# Mutating a nanobody against a plasmid stabilization system protein

The target is a bacterial plasmid stabilization system protein. The site on it is a mostly helical surface, where hydrophobic and aromatic side chains lie among charged ones.

Target sequence: MKYTVHIILDAEKDLFEIYDYIKKAGSPQNAKTIFSEIETACRNLSFNPEKGHYPPELQRIDVYDYREIHVKVYRILYEIIRSDVFIHCILDGRRNISEILQRRNLR

Starting nanobody (VHH) sequence: EVQLVESGGGLVQPGGSLTLSCAASGFTVSELGMAWYRQAPGKKRELVAYILRDGRTGYMKSVKGRFTISRDNAKNSVYLQMNSLRAEDTAVYYCAALDVLRFTFYWGQGTLVTVSS

The predicted pose of the binder on its target:
């Protein structure tokens, strides 16, 4: 079973901001490695998107439309619709992301 | 082959204005997310502004209200209008494109902006 993975506009914004943050915060090797790991994790969702768990913030309000996987500190939130996977968020999980999820209507 | 060519850099006085251009080839600028980054001497490259595939824009805090990113699909180009320039804006400015399907950033060669009396 193979799914088509899509990066939606809010996640596109997240990628620009992640690149900026990694370059400011650390080693250039770490930036390339983390970005590559995020790419691999997103591509692997084409084969096994059900492996992600429900985000606790949404589970607490009985929202089960979204799943998440983790790459280092980053949380990748996505939605499975038929044979498509939509990547909605790629966020630093150490941040308070509940407000971001509300503004993107993921609640 | 994707190519990004910046132009419009130069010497400008504090308080002045400058328009940077980024001519794209090998793709249509509306197909990819586009951004400007800058790198001052001895500092790390930082995001200045972005324009997403749907036209939404964003700016770093220190340039918001002074800089405007825009896209001209007919000329296949992206622009950065810089107003009220300050010495701290001195940097090499890079045009970037993000192909989310391939998770690939493409970079231009950069154009130098110097803000000095």
């Amino acid at each position: 079973m193979k799914y088509t993975v899509h990066i939606i506009l809010d996640a596109e914004k997240d990628l620009f901001e992640i690149y900026d943050y990694i370059k400011k915060a650390g080693s250039p090797q770490n930036a390339k490695t983390i970005f590559s790991e995020i790419e691999t994790a997103c591509r692997n969702l084409s084969f096994n998107p059900e492996k992600g768990h429900y985000p606790p913030e949404l589970q607490r309000i009985d929202v089960y439309d979204y799943r998440e996987i983790h790459v280092k500190v980053y949380r990748i939130l996505y939605e499975i619709i038929r044979s498509d996977v939509f990547i909605h968020c790629i966020l630093d999980g150490r941040r308070n992301i509940s407000e971001i999820l509300q503004r993107r209507n993921l609640r | 082959e994707v190519q990004l060519v910046e132009s419009g850099g130069g010497l400008v006085q504090p308080g002045g204005s400058l328009t940077l251009s980024c001519a794209a080839s090998g793709f249509t600028v509306s197909e990819l997310g586009m951004a400007w980054y800058r790198q001052a001497p001895g500092k790390k490259r930082e995001l200045v502004a972005y324009i997403l595939r749907d036209g939404r824009t964003g700016y770093m805090k220190s340039v918001k209200g002074r800089f405007t990113i825009s896209r001209d699909n007919a000329k296949n180009s992206v622009y950065l209008q810089m107003n009220s320039l300050r010495a701290e804006d001195t940097a090499v400015y890079y045009c970037a494109a993000l192909d989310v399907l391939r998770f690939t950033f493409y970079w231009g060669q950069g154009t130098l902006v110097t803000v000095s009396s």

Residues are numbered sequentially along each chain, not by an antibody scheme. Every structure and outcome here is a computed prediction, untested by experiment.

In the starting complex, the binder's CDR2 loop meets target L9, D10, E12 and K13, while CDR3 covers a patch that includes target I7, L15, F35 and I38. Residues from all three CDRs and the framework gather around target F16. Each candidate is built on the incumbent, the best design so far, and compared with it. Mutations always refer to the binder.

## CDR3 and the edge of CDR2

The first candidate carries L101G in CDR3 and ranks about level with the starting design. Binder L101 hydrogen-bonds to target R43 through its backbone, and glycine keeps that bond. A backbone contact needs no particular side chain, which may be why losing the leucine matters so little. The starting design remains the incumbent.

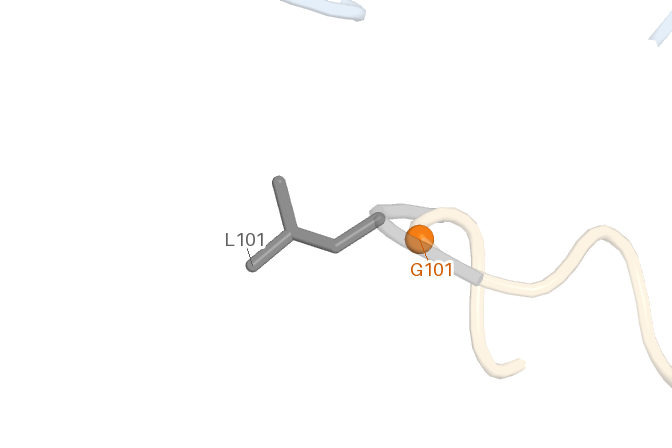
L101G is shown with the old residue in gray and the new one in orange; target residues, blue in these close-ups, are too distant to be drawn here. In every panel, a dashed line is a polar contact in that particular model; the text follows the consensus of the predictions, so the two can differ.

Next come L32G in CDR1 and F105I in CDR3, and predicted affinity falls steeply. Binder L32 only grazes target E12, whereas binder F105 rests against target F16, Y19 and F35. The candidate cannot be placed reliably on the target, so its new contacts are unknown. Isoleucine may fit this aromatic cluster less well than a flat ring, or glycine may loosen CDR1. Neither mutation is kept.

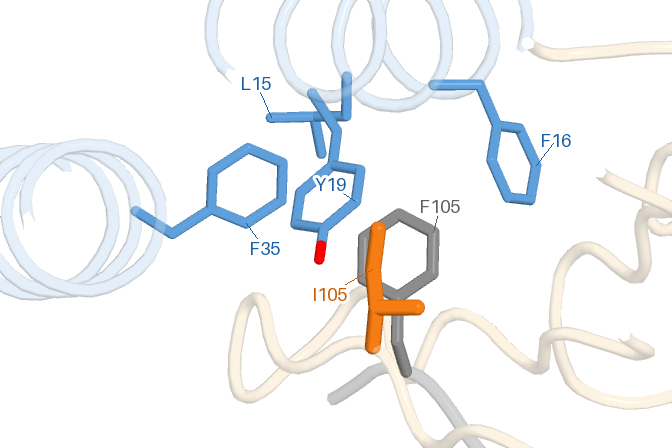
F105I is shown with target L15, F16, Y19 and F35.

With D54W and R56H, both in CDR2, the candidate ranks far worse. In the incumbent, binder D54 lies against target L9 and binder R56 forms a salt bridge with target D10. No dependable arrangement emerges after the change. Histidine is shorter than arginine and mostly uncharged, so it probably gives up the salt bridge, and tryptophan adds considerable bulk nearby. Both are discarded.

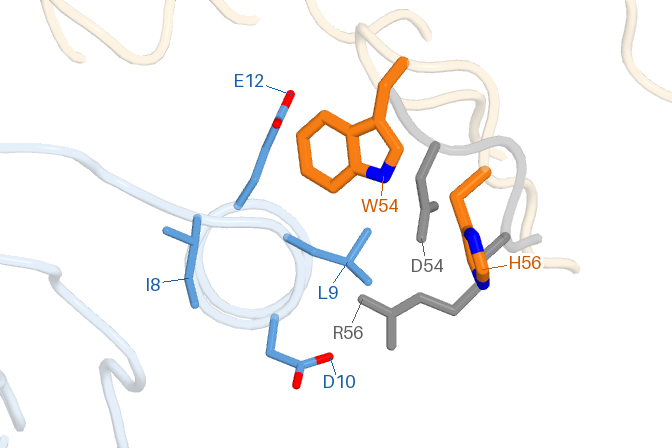
D54W and R56H appear beside target I8, L9, D10 and E12.

Pairing A35L in CDR1 with F103R in CDR3 brings a large fall in predicted affinity. Binder A35 touches target F16, and binder F103 sits against target I7, L15, F35, I38, E39 and C42. The candidate's position is uncertain, but either change could do harm: leucine may crowd the target's ring, and arginine brings a charge to a largely nonpolar patch. The incumbent stays.

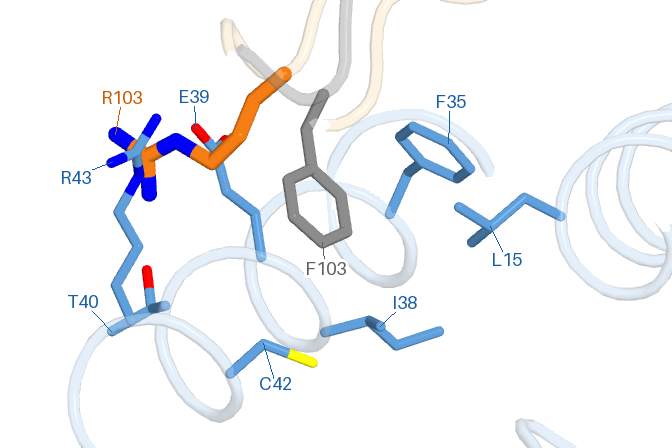
F103R, laid onto the incumbent's pose, is shown with target residues including L15, F35, I38, E39 and C42.

## CDR2 and its partners across the interface

R53S, alone in CDR2, ranks worse and is dropped. Binder R53 forms a salt bridge with target E12, hydrogen-bonds to the backbone of target I7 and leans on target L9 and E12. The serine candidate has no trustworthy modelled complex. Because this is a single mutation, the loss belongs to position 53, probably because serine has neither the reach nor the charge of arginine.

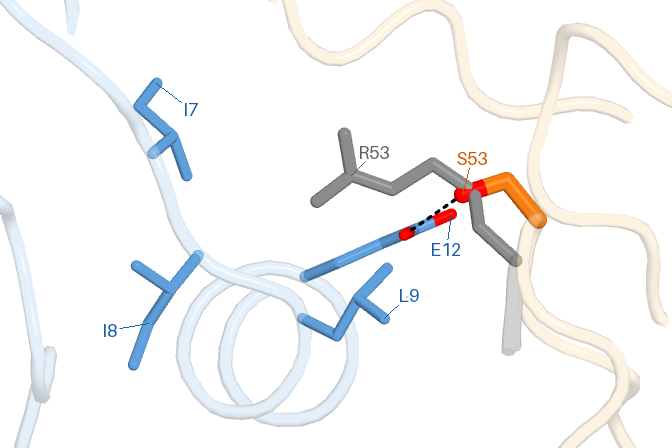
R53S is shown with target I7, I8, L9 and E12.

When L52W in CDR2 joins F105L in CDR3, predicted affinity falls sharply. Binder L52 nestles among target L9, E12, K13 and F16, a space that may be too tight for tryptophan. Leucine at binder position 105 stays hydrophobic but offers no ring to the target's aromatic cluster. With no reliable placement, either explanation is possible, and the incumbent is unchanged.

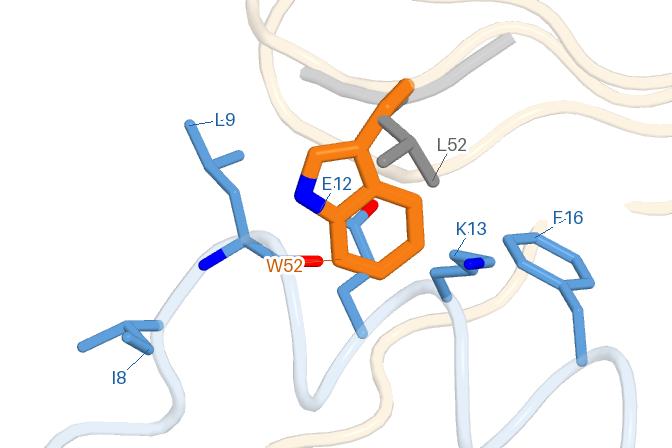
L52W, superimposed on the incumbent's pose, appears with target I8, L9, E12, K13 and F16.

The adjacent CDR2 mutations L52A and R53G rank far worse and are set aside. Both original side chains contact target E12, and binder L52 also reaches target F16. Where the trimmed loop would sit is unclear. Alanine removes much of a nonpolar surface, while glycine removes the charge and adds flexibility, so the loop plausibly loses both contact and shape.

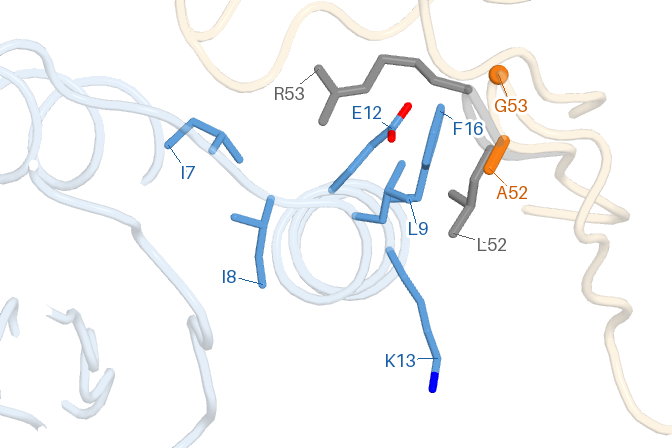
L52A and R53G are laid onto the incumbent's pose near target I7, L9, E12, K13 and F16.

D54Y is tried by itself in CDR2, and predicted affinity falls a long way. Binder D54 simply rests against target L9, and the tyrosine candidate cannot be positioned with confidence. That modest contact does not explain so large a loss. Aspartate often stabilizes tight turns, so it may support the loop's shape, or there may be little room for a ring. The aspartate stays.

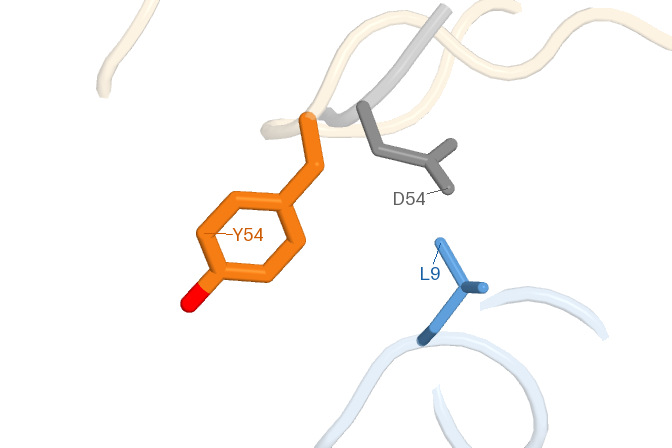
D54Y is shown next to target L9.

A candidate combining D54R in CDR2 with F103L in CDR3 ranks worse. The first mutation reverses the charge beside target L9, and the second puts a smaller, aliphatic side chain where the ring met the patch around target L15, F35 and I38. The new contacts are unresolved, and the loss cannot be assigned to either mutation. Neither is carried forward.

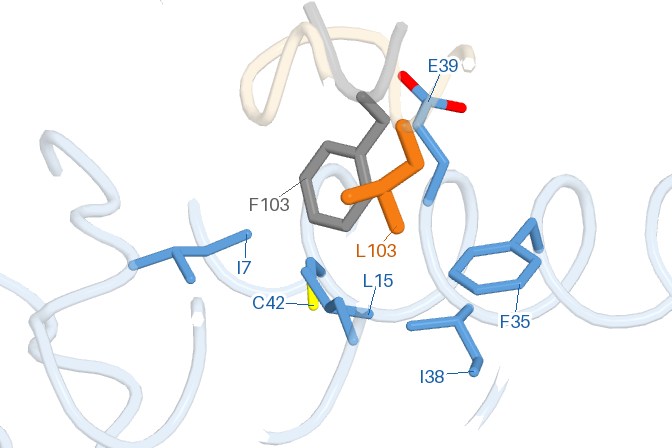
F103L appears with target I7, L15, F35, I38, E39 and C42.

For L52S in CDR2 with F105I in CDR3, the fall in predicted affinity is large. Both original residues touch target F16, and the candidate finds no convincing position without them. Small, polar serine is an unlikely substitute for leucine's hydrophobic contact, and isoleucine again removes the ring beside target Y19 and F35. The incumbent holds.

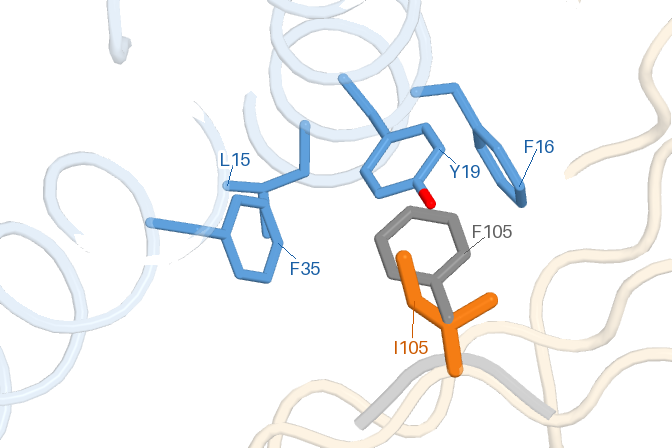
F105I, overlaid on the incumbent's pose, is shown with target L15, F16, Y19 and F35.

D54W in CDR2 together with L98I in CDR3 ranks far worse, and both are dropped. Binder D54 contacts target L9, and binder L98 lies against target L15 and F16; what their replacements touch is uncertain. Isoleucine branches closer to the backbone than leucine and could alter the fit. However, D54Y suggests that a large ring at binder position 54 is damaging enough alone, so little can be concluded about L98I.

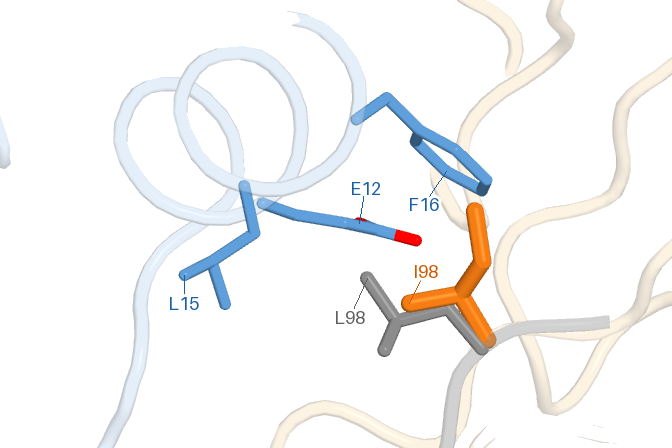
L98I is laid onto the incumbent's pose beside target E12, L15 and F16.

With R53A in CDR2 and R102E in CDR3, predicted affinity falls heavily. No reliable complex is obtained, but alanine cannot reproduce the salt bridge from binder R53 to target E12. Binder R102 only brushes target E39 and R43, though a glutamate there might be repelled by the former. The loss exceeds that of R53S, and either mutation could account for the difference. Both arginines stay.

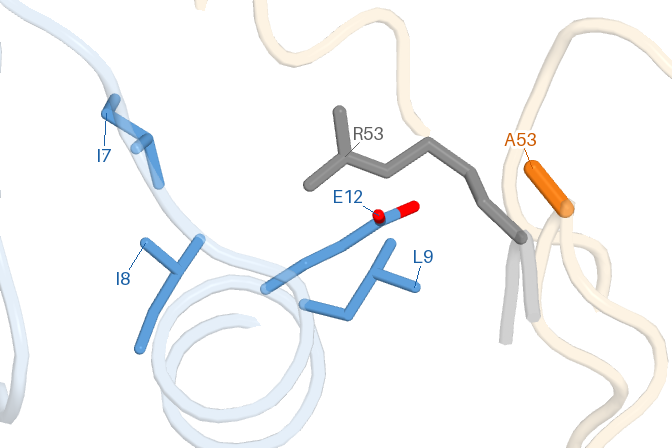
R53A is shown with target I7, I8, L9 and E12.

## CDR1, CDR3 and the helical face

M34L in CDR1 and F105I in CDR3 give a candidate that ranks far worse and is not kept. Binder M34 has only a glancing contact with target F16, against which binder F105 packs, and the new placement is doubtful. F105I has now fared badly with different partners. That pattern suggests the aromatic ring matters, although no candidate isolates it.

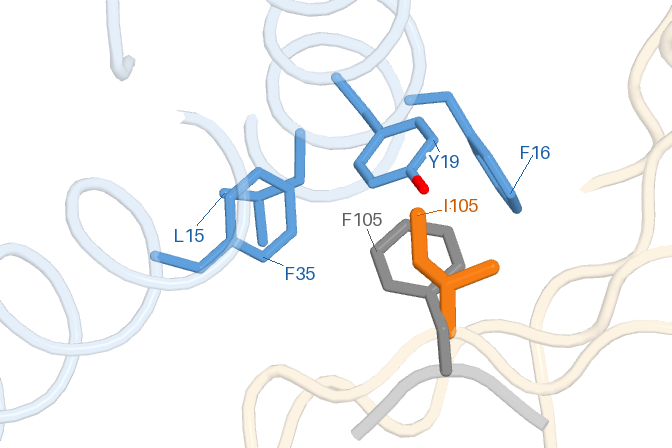
F105I appears among target L15, F16, Y19 and F35.

F103I, alone in CDR3, ranks far better and becomes the incumbent. Isoleucine keeps phenylalanine's contacts with target I7, L15, F35, I38 and E39, but no longer reaches target C42. Elsewhere, binder R53 gains a hydrogen bond from its backbone to target E12 and stops packing against target L9.

The contacts alone do not explain the size of the gain. A compact, beta-branched side chain may seat more comfortably in this patch and let the neighbouring loops settle. The earlier F103L came with D54R, so it is not a clean comparison of leucine with isoleucine.

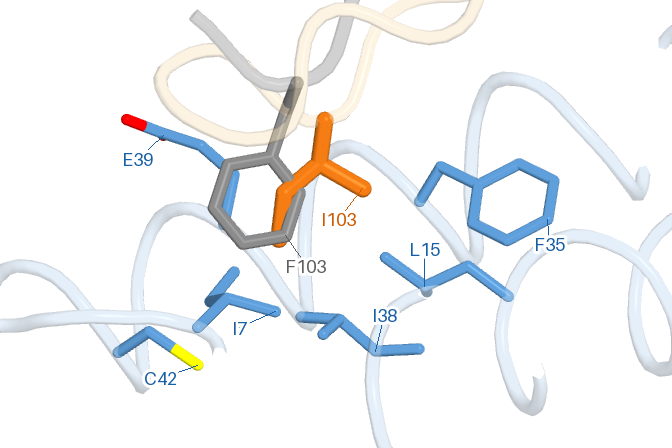
F103I is shown with target I7, L15, F35, I38, E39 and C42.

On that background, L32W in CDR1 and L101N in CDR3 make predicted affinity rise sharply. In the incumbent, binder L32 just skims target E12 and binder L101 just skims target E39. Their replacements do the same, so direct contacts offer no explanation. Tryptophan might steady CDR1, or polar asparagine might suit a lightly engaged loop position, but their effects cannot be separated. Both join F103I in the new incumbent.

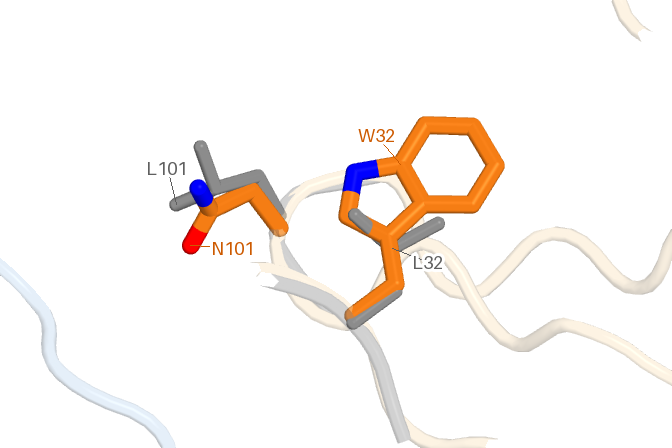
L32W and L101N are shown, with no target residue near enough to be drawn.

## Around target D10, E12 and F16

A35D in CDR1 with R56L in CDR2 ranks far worse than this incumbent. Binder A35 touches target F16 and binder R56 pairs with target D10, while the candidate's own contacts cannot be established. Aspartate would put a charge against a nonpolar ring, and leucine cannot form a salt bridge. Either could explain the result, and neither is kept.

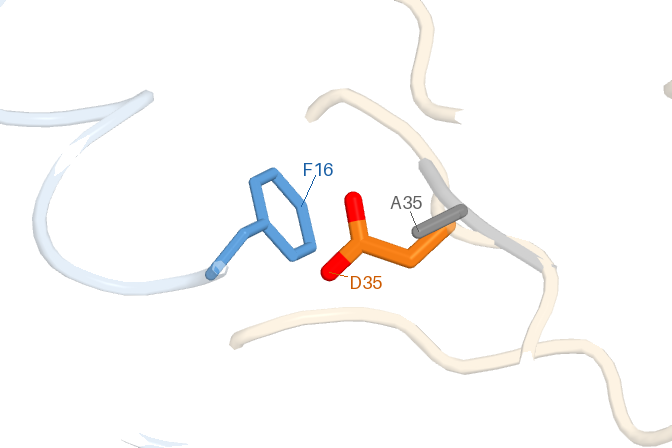
A35D, laid onto the incumbent's pose, is shown beside target F16.

After L52P and R53K in CDR2, predicted affinity falls greatly. Proline still touches target L9 and E12 but loses leucine's contacts with target K13 and F16. Lysine keeps the hydrogen bond from its own backbone to target E12, yet loses the salt bridge and packing there, along with the bond to the backbone of target I7. Positive charge alone does not preserve arginine's interactions, at least next to a proline.

In the framework, binder K44 gains contact with target G26 and binder W107 gains a hydrogen bond to target Y19. These evidently do not compensate, and the incumbent stands.

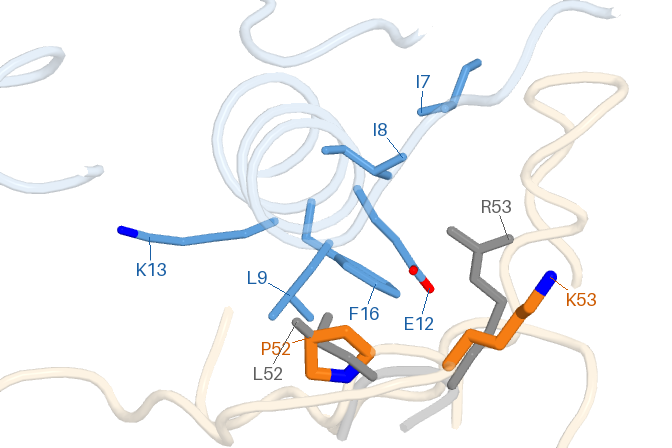
L52P and R53K appear with target I7, I8, L9, E12, K13 and F16.

## The whole interface

The best design overall carries L32W, L101N and F103I. It ranks far better than the starting nanobody, and its interface is predicted with confidence.

Final sequence: EVQLVESGGGLVQPGGSLTLSCAASGFTVSEWGMAWYRQAPGKKRELVAYILRDGRTGYMKSVKGRFTISRDNAKNSVYLQMNSLRAEDTAVYYCAALDVNRITFYWGQGTLVTVSS

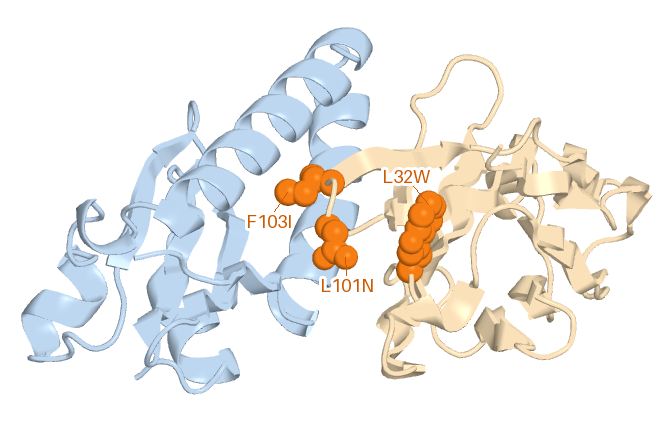
The final complex is shown with the target in pale blue, the binder in pale orange and the side chains that differ from the start as orange spheres.

The predictions favor a binder that surrounds target F16 with hydrophobic side chains of suitable size: small A35, aliphatic L52 and L98, and aromatic Y50 and F105. Binder Y37, K44, L47 and W107 extend the interface toward target Y19, D20 and K24, although these framework positions are not varied. For the patch around target L15, F35 and I38, isoleucine is preferred to phenylalanine at binder position 103, the only gain traced to a single mutation. Binder W32 and N101 are favored as a pair, for reasons the contacts do not reveal.

On the charged side, the predictions favor binder R53 facing target E12 and the backbone of target I7, binder R56 facing target D10, and a compact aspartate at binder position 54. The clearest things to avoid in the binder are a short side chain at 53 and a large ring at 54. Paired mutations also argue, less directly, against replacing binder L52 or R56, removing the ring at 105, enlarging A35, or placing a charge at 35 or 103.